# Antibody substitutions against a YbaB/EbfC family protein

The target was a YbaB/EbfC DNA-binding family protein from Phytohabitans flavus.

Target sequence (residues unprefixed): MSARDQAWLDEMADAERHEQLARAATSAMEEYGAGAARLASSTVEGRTRDGWVVVKVDGTGEVHQVTLRPEAVTRYSPSALGKVVTHTLRTAQLRAREAFEREVAKLSEPPALAESDELLRRARLD

Starting antibody Fv (heavy chain H:, light chain L:, each numbered sequentially): VH: EVQLVESGGGLVQPGGSLRLSCAASGFDIIDNPMHWVRQAPGKGLEWVAYIIPLVYEAYYADSVKGRFTISADTSKNTAYLQMNSLRAEDTAVYYCARQELFYKLFGLGLDYWGQGTLVTVSS VL: DIQMTQSPSSLSASVGDRVTITCRASQSNIFRLAWYQQKPGKAPKLLIYSASRLYSGVPSRFSGSRSGTDFTLTISSLQPEDFATYYCQQSSDDGATFGQGTKVEIK

Predicted structure:
């Protein structure tokens, strides 16, 4: 077997490894896409303890609704009310972030993604 | 520059009371939740209470509920911890700390701490 | 009531070592986790928030991760200034809980 024959066989093994990496990456992206779709269809809520300011966002953090009870304008000055809505929105978005992290945690060990990361690390060490 | 300065600690007998103060500078406390965290000599950290001054909502550890009251005076930019019915196990260094919301990453953390004030409860 | 069990309680290490500290939550729904460093006589300093996010100004040798109810702080190459006690902290809307702490000592 010539040196050229061995080099060609080595290149074929590299090509097969790269194809495996590509499939693993595609599978991981499809799993994340399905998770993101489930999050976008969900509702996450933030509210003051008294319930007079309520903010609803979806699982991606996009704002859907702000609800103010009449008591909110008695409790807060106009300038303070803007800050309260911002605080309540921030809380809802934090909870949406946590829901997203929970979905990612369910996918944290996809065999395709973990194997892809390992193959990339080994290739880089060459 | 953000700074938190605790004061009001000292020696007190069991059953006594103290009021701790946390004077804030470099930010308005109306914008950030404020925490009290204590550490008994040679021991770990124990969370005590926090307040959201904007909405005046307060939360307490079970070990201090009914005895301690956290409050805030936004006009003085100061948070307080009123400690009543003090016990020997309340002996600790008391820290105040600011909760940062990390808007871009929607995370929470106590990013600035005071130097602490010592409370000693003994006969 | 959420408990955070931190391990080990202490460890000895040399400069350059990889150090790993684990914090285990008593419940599976914990996501708001922070790591703090504390040196004797000083207030704690925030290192990591949201389990894995590095706080501004903290060296990149610090990293955090989560697997289920296990949270890990890693120091990839220990430096002389890293000898300290480390605490994890979970938080919720109703309050917070610290782990017992891990003292990292020079060998």

Every structure and binding effect described here was computed, and none was measured.

Round 1. H:Tyr56 to Gly, L:Asn29 to Ser and L:Phe31 to Tyr were made together. H:Tyr56 had grazed target Arg75, L:Asn29 had no lasting contact, and L:Phe31 had rested against Glu98, Glu101 and Arg102. From what the model said, the set likely diminished binding, and the starting design remained the current lead. The variant could not be placed reliably on the target, and no single substitution could be blamed.

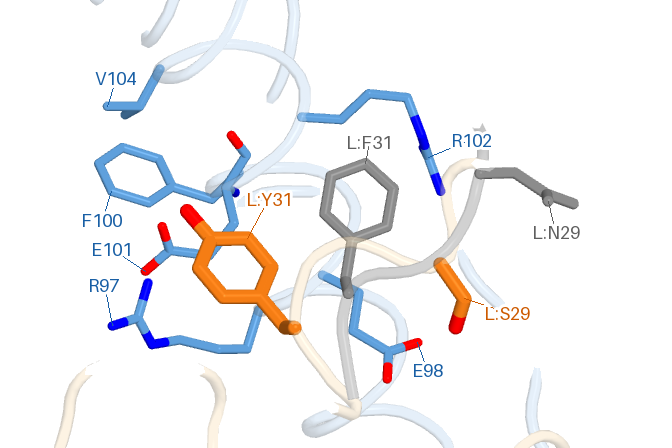
L:Phe31 to Tyr and L:Asn29 to Ser are laid onto the earlier pose near Arg97, Glu98, Glu101 and Arg102, with old side chains gray, new ones orange and target residues blue. Only one of the repeated predictions is pictured each time, with dashes for its possible hydrogen bonds; the description keeps to bonds found in a majority of the models.

Round 2. H:Leu105 to Gly and H:Gly109 to Ala altered CDR-H3, where the leucine had only brushed Arg97 and the glycine had made no regular contact. The pair seemed to leave predicted affinity about intact and was not kept. H:Gly105 still brushed Arg97 and H:Ala109 stayed clear of the target, suggesting that the leucine side chain had contributed little.

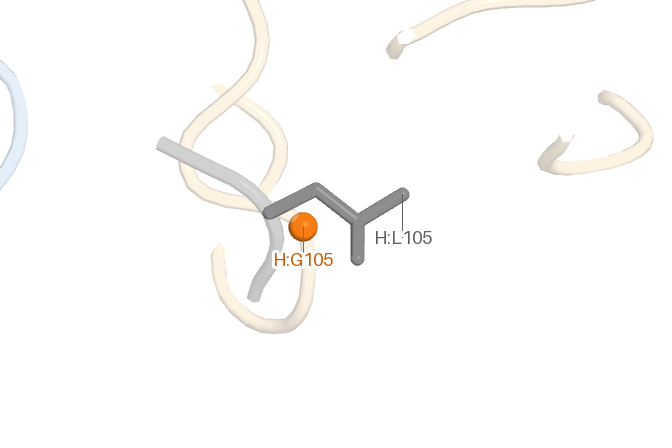
H:Leu105 to Gly is shown, with no target residue near enough to draw.

Round 3. H:Ala58 to Thr was combined with H:Gly109 to Ala. The backbone of H:Ala58, in CDR-H2, had hydrogen-bonded to Arg49 in a target loop, while H:Gly109 had no steady partner. Per the run, the pair appeared to boost predicted binding, and it became the current lead. H:Thr58 kept the backbone bond and H:Ala109 gained no contact, so the contacts did not explain the gain. Threonine's preference for extended backbones may have steadied CDR-H2, but it was not tested alone.

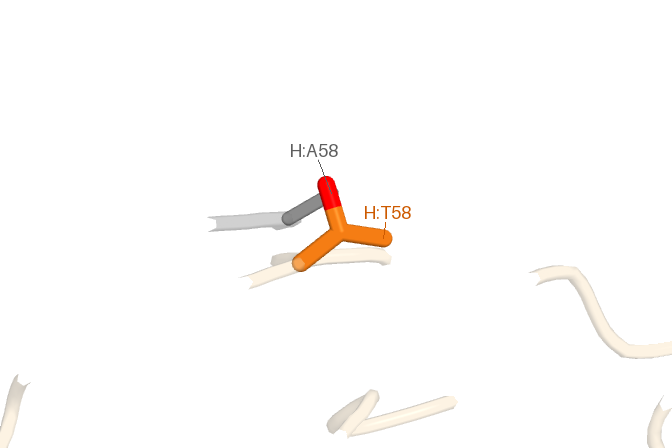
H:Ala58 to Thr is shown, with no target residue within drawing range.

Round 4. L:Phe31 to His changed a CDR-L1 ring that, in the current lead, lay against Leu94, Arg97, Glu98 and Glu101. From what the model said, this likely diminished binding greatly, and it was dropped. No trustworthy pose emerged. The smaller, more polar imidazole was probably a poor cover for Leu94 and the aliphatic stems of its charged neighbours.

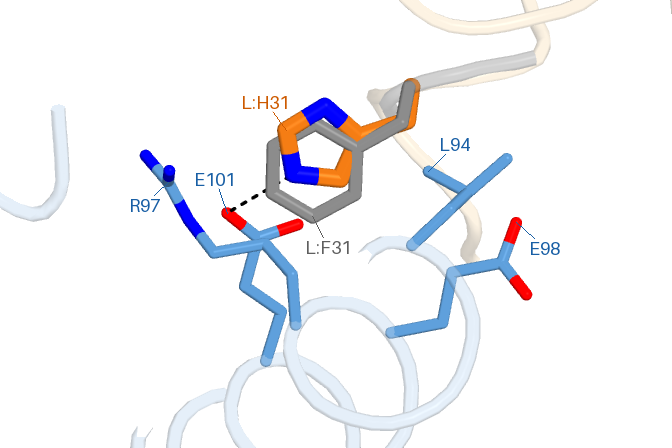
L:Phe31 to His is shown beside Leu94, Arg97, Glu98 and Glu101.

Round 5. H:Leu54 to Met, H:Phe106 to Ile and L:Phe31 to Met replaced hydrophobic residues in different loops. H:Leu54 had touched Lys83, Val84 and His87; H:Phe106 had covered Gln93, Leu94 and Arg97; and L:Phe31 had adjoined it on the same helical face. The set seemed to diminish predicted affinity sharply and was rejected. The binding position became uncertain. All the replacements were nonpolar, so shape, perhaps that of the flat rings, appeared to matter beyond hydrophobicity.

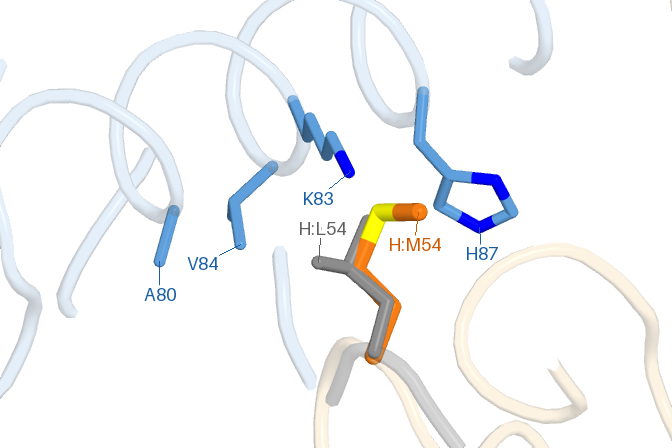
H:Leu54 to Met is shown with Ala80, Lys83, Val84 and His87.

Round 6. H:Ile52 to Ser and H:Leu54 to Tyr changed CDR-H2, where both old residues had leaned on His87 and the leucine also on Lys83 and Val84. Per the run, the pair appeared to compromise predicted binding severely, and the current lead stood. No dependable complex was obtained. Serine may have left a gap, or tyrosine may have crowded the helix.

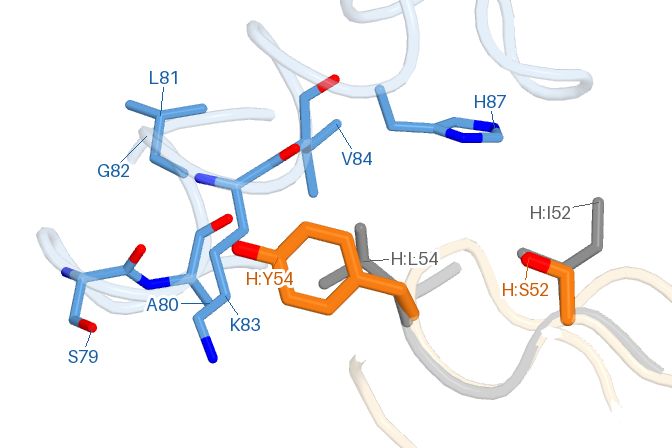
H:Leu54 to Tyr and H:Ile52 to Ser are laid onto the earlier pose near Lys83, Val84 and His87.

Round 7. H:Asp31 to Glu lengthened the CDR-H1 side chain that had formed a salt bridge with Lys83. From what the model said, it likely diminished binding, and it was not retained. The salt bridge survived, but H:Leu101 lost its packing against Arg90 and H:Phe106 its packing against Gln93. The extra methylene may have nudged the antibody out of register, so matching the charge was apparently not enough.

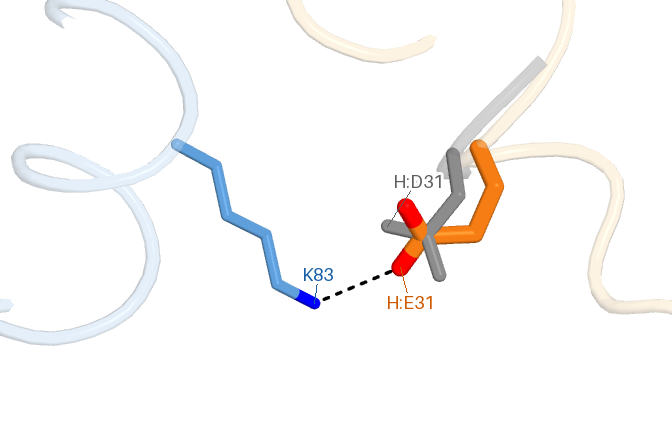
H:Asp31 to Glu is shown with Lys83.

Round 8. H:Leu54 to Met was joined by H:Tyr59 to Phe and H:Phe106 to Thr. H:Leu54 had sat against Lys83, Val84 and His87, H:Tyr59 had both packed against and hydrogen-bonded to Arg49, and H:Phe106 had spanned Gln93, Leu94 and Arg97. The set seemed to diminish predicted affinity steeply and was discarded. The model found no convincing placement. Losing the hydroxyl or the large ring could have been responsible, as could the methionine shared with round 5.

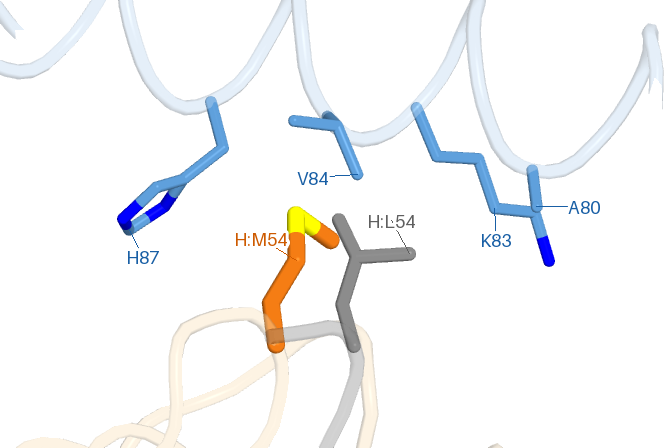
H:Leu54 to Met is shown near Ala80, Lys83, Val84 and His87.

Round 9. H:Ile52 to Glu and H:Thr58 to Tyr replaced residues that had, respectively, touched His87 and made the backbone bond to Arg49. Per the run, the pair appeared to compromise predicted binding heavily, leaving the current lead unchanged. The pose was unresolved. Partly burying a carboxylate is costly, and a bulky ring could have disturbed the loop beside Arg49, but the two effects were not separated.

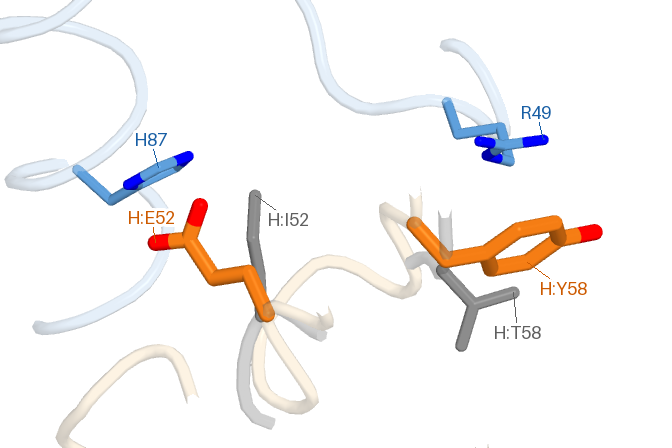
H:Ile52 to Glu and H:Thr58 to Tyr are shown with Arg49 and His87.

Round 10. H:Leu54 to Gly, H:Tyr103 to Arg and H:Phe106 to Tyr were made together. The leucine had contacted Lys83, Val84 and His87, and the phenylalanine Gln93, Leu94 and Arg97. H:Tyr103 had lain against Arg90 and Gln93, hydrogen-bonding to the latter. From what the model said, the set likely diminished binding greatly, and it was set aside. No reliable pose remained. Plausible causes included the packing removed by glycine and a positive charge introduced beside Arg90.

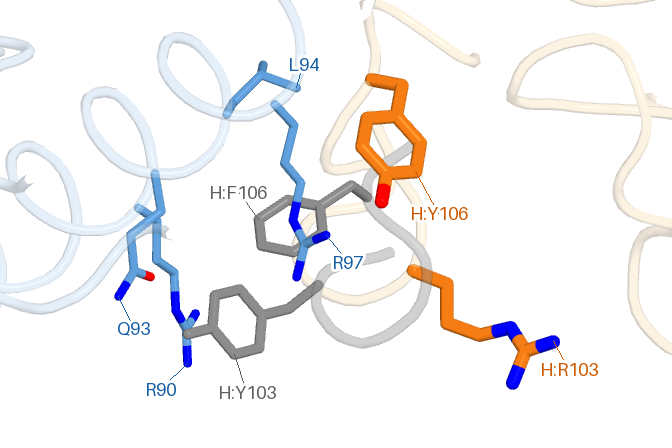
H:Phe106 to Tyr and H:Tyr103 to Arg are laid onto the earlier pose by Arg90, Gln93, Leu94 and Arg97.

Round 11. L:Asp93 to Trp replaced the CDR-L3 residue that had formed a salt bridge with Arg95. It seemed to diminish predicted affinity drastically and was not adopted. The antibody could no longer be positioned with confidence. Tryptophan can stack on arginine, but here it presumably could not make up for the lost charge pair, or was too large for the site.

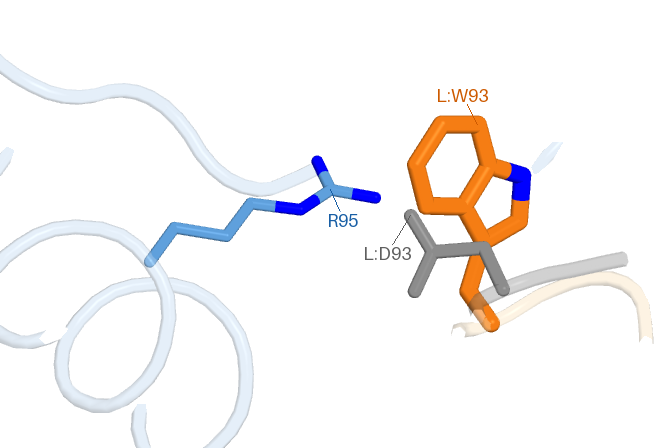
L:Asp93 to Trp is laid onto the earlier pose beside Arg95.

Round 12. H:Asp31 to Tyr put an aromatic ring in place of the salt-bridge partner of Lys83. Per the run, it appeared to compromise predicted binding severely, and the current lead held. No settled pose was found. Together with round 7, this suggested that the site needed both a negative charge and a short side chain.

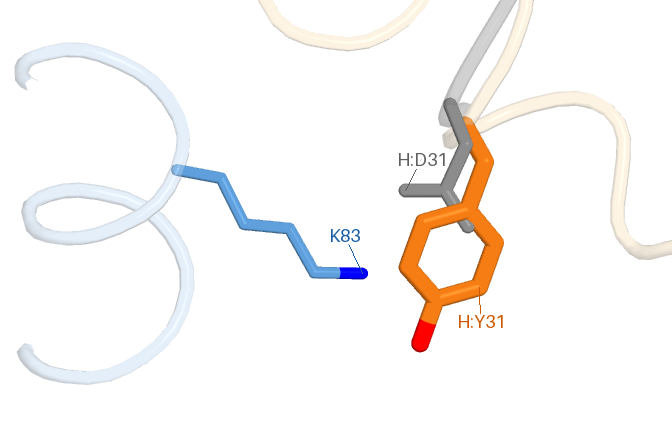
H:Asp31 to Tyr is laid onto the earlier pose beside Lys83.

Round 13. H:Leu105 to Gly was combined with L:Asn29 to Ser and L:Phe31 to Tyr. In the current lead, H:Leu105 had no steady contact, L:Asn29 touched and hydrogen-bonded to Glu98, and L:Phe31 met Leu94, Arg97, Glu98 and Glu101. From what the model said, the set likely enhanced binding, and it became the current lead. L:Ser29 kept the hydrogen bond, L:Tyr31 packed against only Leu94 and Arg97, and H:Gly105 made no steady contact, which left the gain unexplained. Unlike histidine, tyrosine preserved the six-membered ring over Leu94. The same light-chain pair had fared worse in round 1, perhaps because of H:Tyr56 to Gly or the different background.

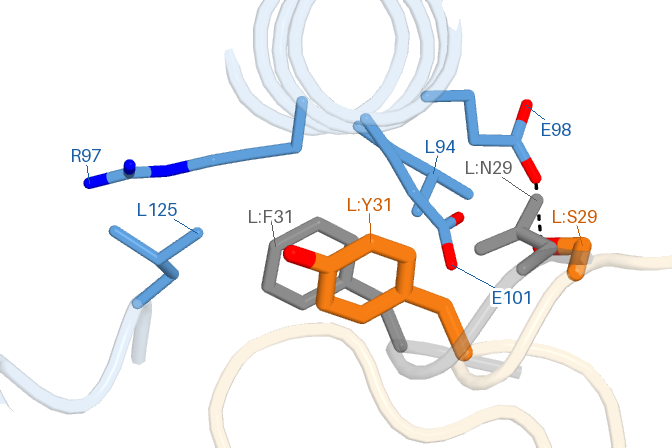
L:Phe31 to Tyr and L:Asn29 to Ser are shown near Leu94, Arg97, Glu98 and Glu101.

Round 14. H:Pro33 to Ala, in CDR-H1, was paired with H:Lys104 to Pro, in CDR-H3. Neither old residue had consistently touched the target. The pair seemed to diminish predicted affinity sharply and was rejected. No credible pose was obtained. Because proline restricts the backbone, removing one and adding another may have altered loop shapes in this background.

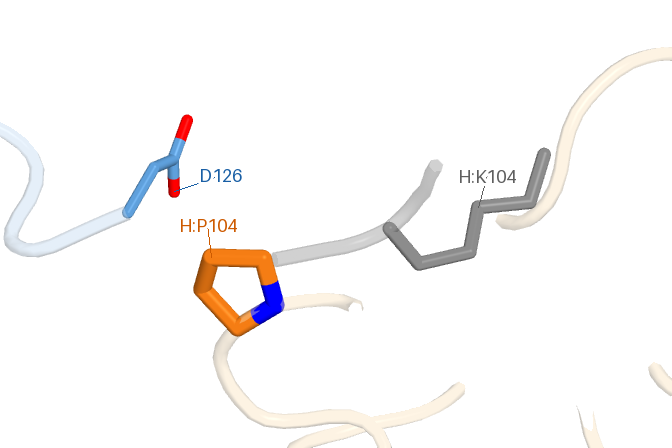
H:Lys104 to Pro is laid onto the earlier pose near Asp126.

Round 15. H:Glu100 to Pro, H:Lys104 to Pro and H:Gly107 to Leu changed CDR-H3 positions that had no regular target contact. Per the run, the set appeared to boost predicted binding, and it became the current lead. The new residues also stayed off the target. However, H:Phe102 now packed against Lys83 and Thr86 and H:Leu101 against His87, while H:Ile52 and H:Leu54 let go of His87. Together, the substitutions may have stiffened CDR-H3 in a shape that presented its neighbouring side chains to the helix.

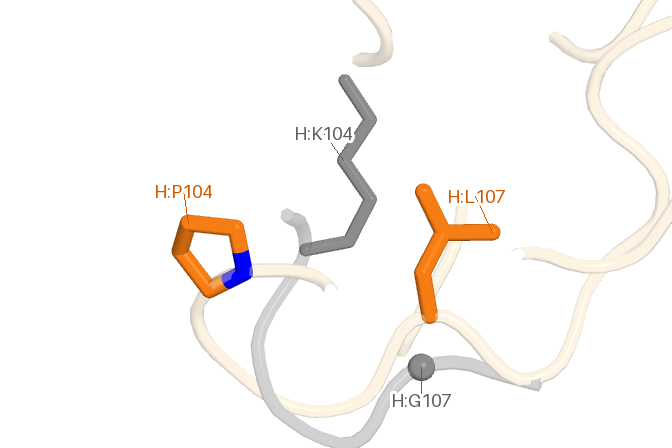
H:Lys104 to Pro and H:Gly107 to Leu are shown with the old binder laid onto the new pose and no target residue near enough to draw.

Round 16. H:Pro33 to Ala was made alone, at a position still lacking a steady contact. From what the model said, it likely enhanced binding, and it was carried into the current lead. H:Ala33 gained no contact and H:Leu101 lost its packing against His87, so the contacts offered no explanation. Both substitutions from round 14 were now present, which suggested that their effect depended on the accompanying H:Pro100 and H:Leu107.

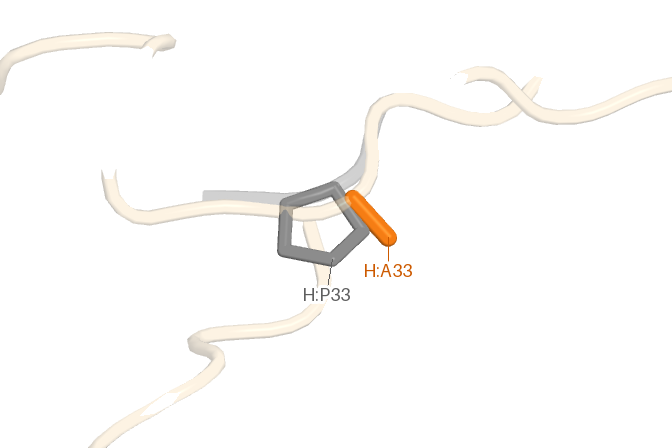
H:Pro33 to Ala is shown, with no target residue close enough to draw.

Round 17. H:Asp31 to Gly, H:Phe102 to Glu and L:Ser29 to Asn were combined. H:Asp31 had paired with Lys83, H:Phe102 had covered Lys83, Thr86 and His87, and L:Ser29 had touched and hydrogen-bonded to Glu98. The set seemed to diminish predicted affinity greatly and was not kept. H:Glu102 took over the Lys83 salt bridge without covering Thr86 or His87, while H:Gly31 and L:Asn29 made no lasting contact. The pose shifted, adding packing at His87 and Glu101 but losing packing at Arg49 and Gln93 and the backbone bond from H:Tyr103 to Arg90. The relocated salt bridge apparently could not offset these losses.

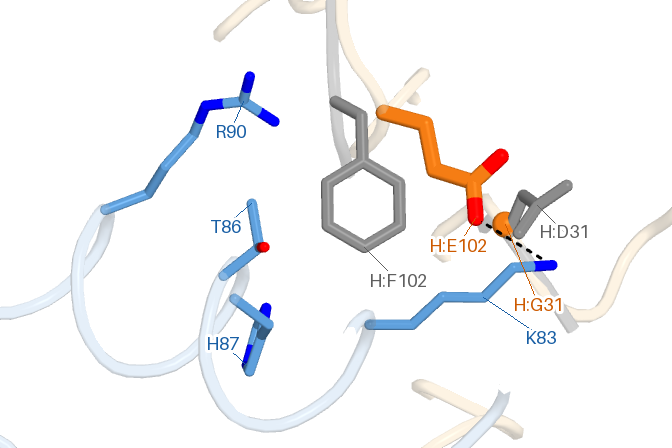
H:Phe102 to Glu and H:Asp31 to Gly are shown with Lys83, Thr86, His87 and Arg90.

The best design overall came from round 16 and carried the substitutions of rounds 3, 13, 15 and 16. It was predicted to bind far better than the start, with a confidently modelled interface.

Final sequence: VH: EVQLVESGGGLVQPGGSLRLSCAASGFDIIDNAMHWVRQAPGKGLEWVAYIIPLVYETYYADSVKGRFTISADTSKNTAYLQMNSLRAEDTAVYYCARQPLFYPGFLLALDYWGQGTLVTVSS VL: DIQMTQSPSSLSASVGDRVTITCRASQSSIYRLAWYQQKPGKAPKLLIYSASRLYSGVPSRFSGSRSGTDFTLTISSLQPEDFATYYCQQSSDDGATFGQGTKVEIK

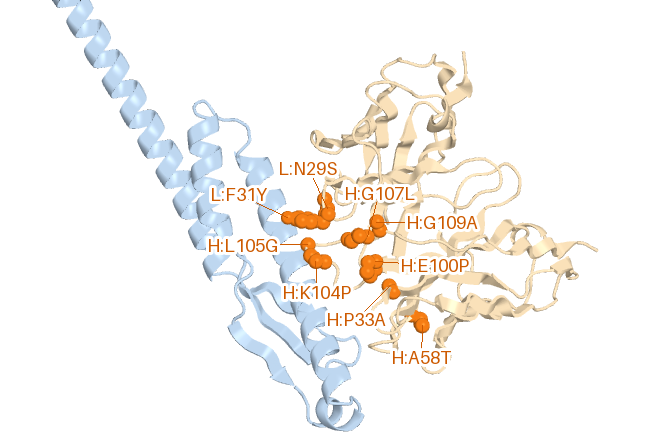
The whole final complex is shown with the target pale blue, the binder pale orange and the side chains that differ from the start as orange spheres.

For this target, the predictions favored hydrophobic cover along a helical face, flanked by complementary charges. Aromatic rings suited H:Phe102, over Lys83, Thr86 and His87, and H:Phe106, over Arg90, Gln93, Leu94 and Arg97. Phe or Tyr suited L:31, over Leu94 and Arg97. Aliphatic H:Leu54 and H:Val55 met Val84, and H:Leu108 met Leu94. Short acids at H:Asp31 and L:Asp93 paired with Lys83 and Arg95, while L:Arg32 and framework L:Arg66 paired with Glu98 and Glu101, and L:Ser29 hydrogen-bonded to Glu98. The CDR-H3 backbone bonded to Arg90 through H:Leu101, H:Tyr103 and H:Gly105. H:Glu57, H:Thr58 and H:Tyr59 held Arg49, and H:Tyr56 rested against Tyr76.

The predictions disfavored lengthening H:Asp31, replacing either salt-bridging aspartate with a ring, and placing histidine at L:31. They also disfavored every variant that altered H:Ile52, H:Leu54 or H:Phe106, although those positions were changed only in combination. They favored preserving the main contacts while adjusting the loop residues around them, with each substitution judged in the company of its neighbours.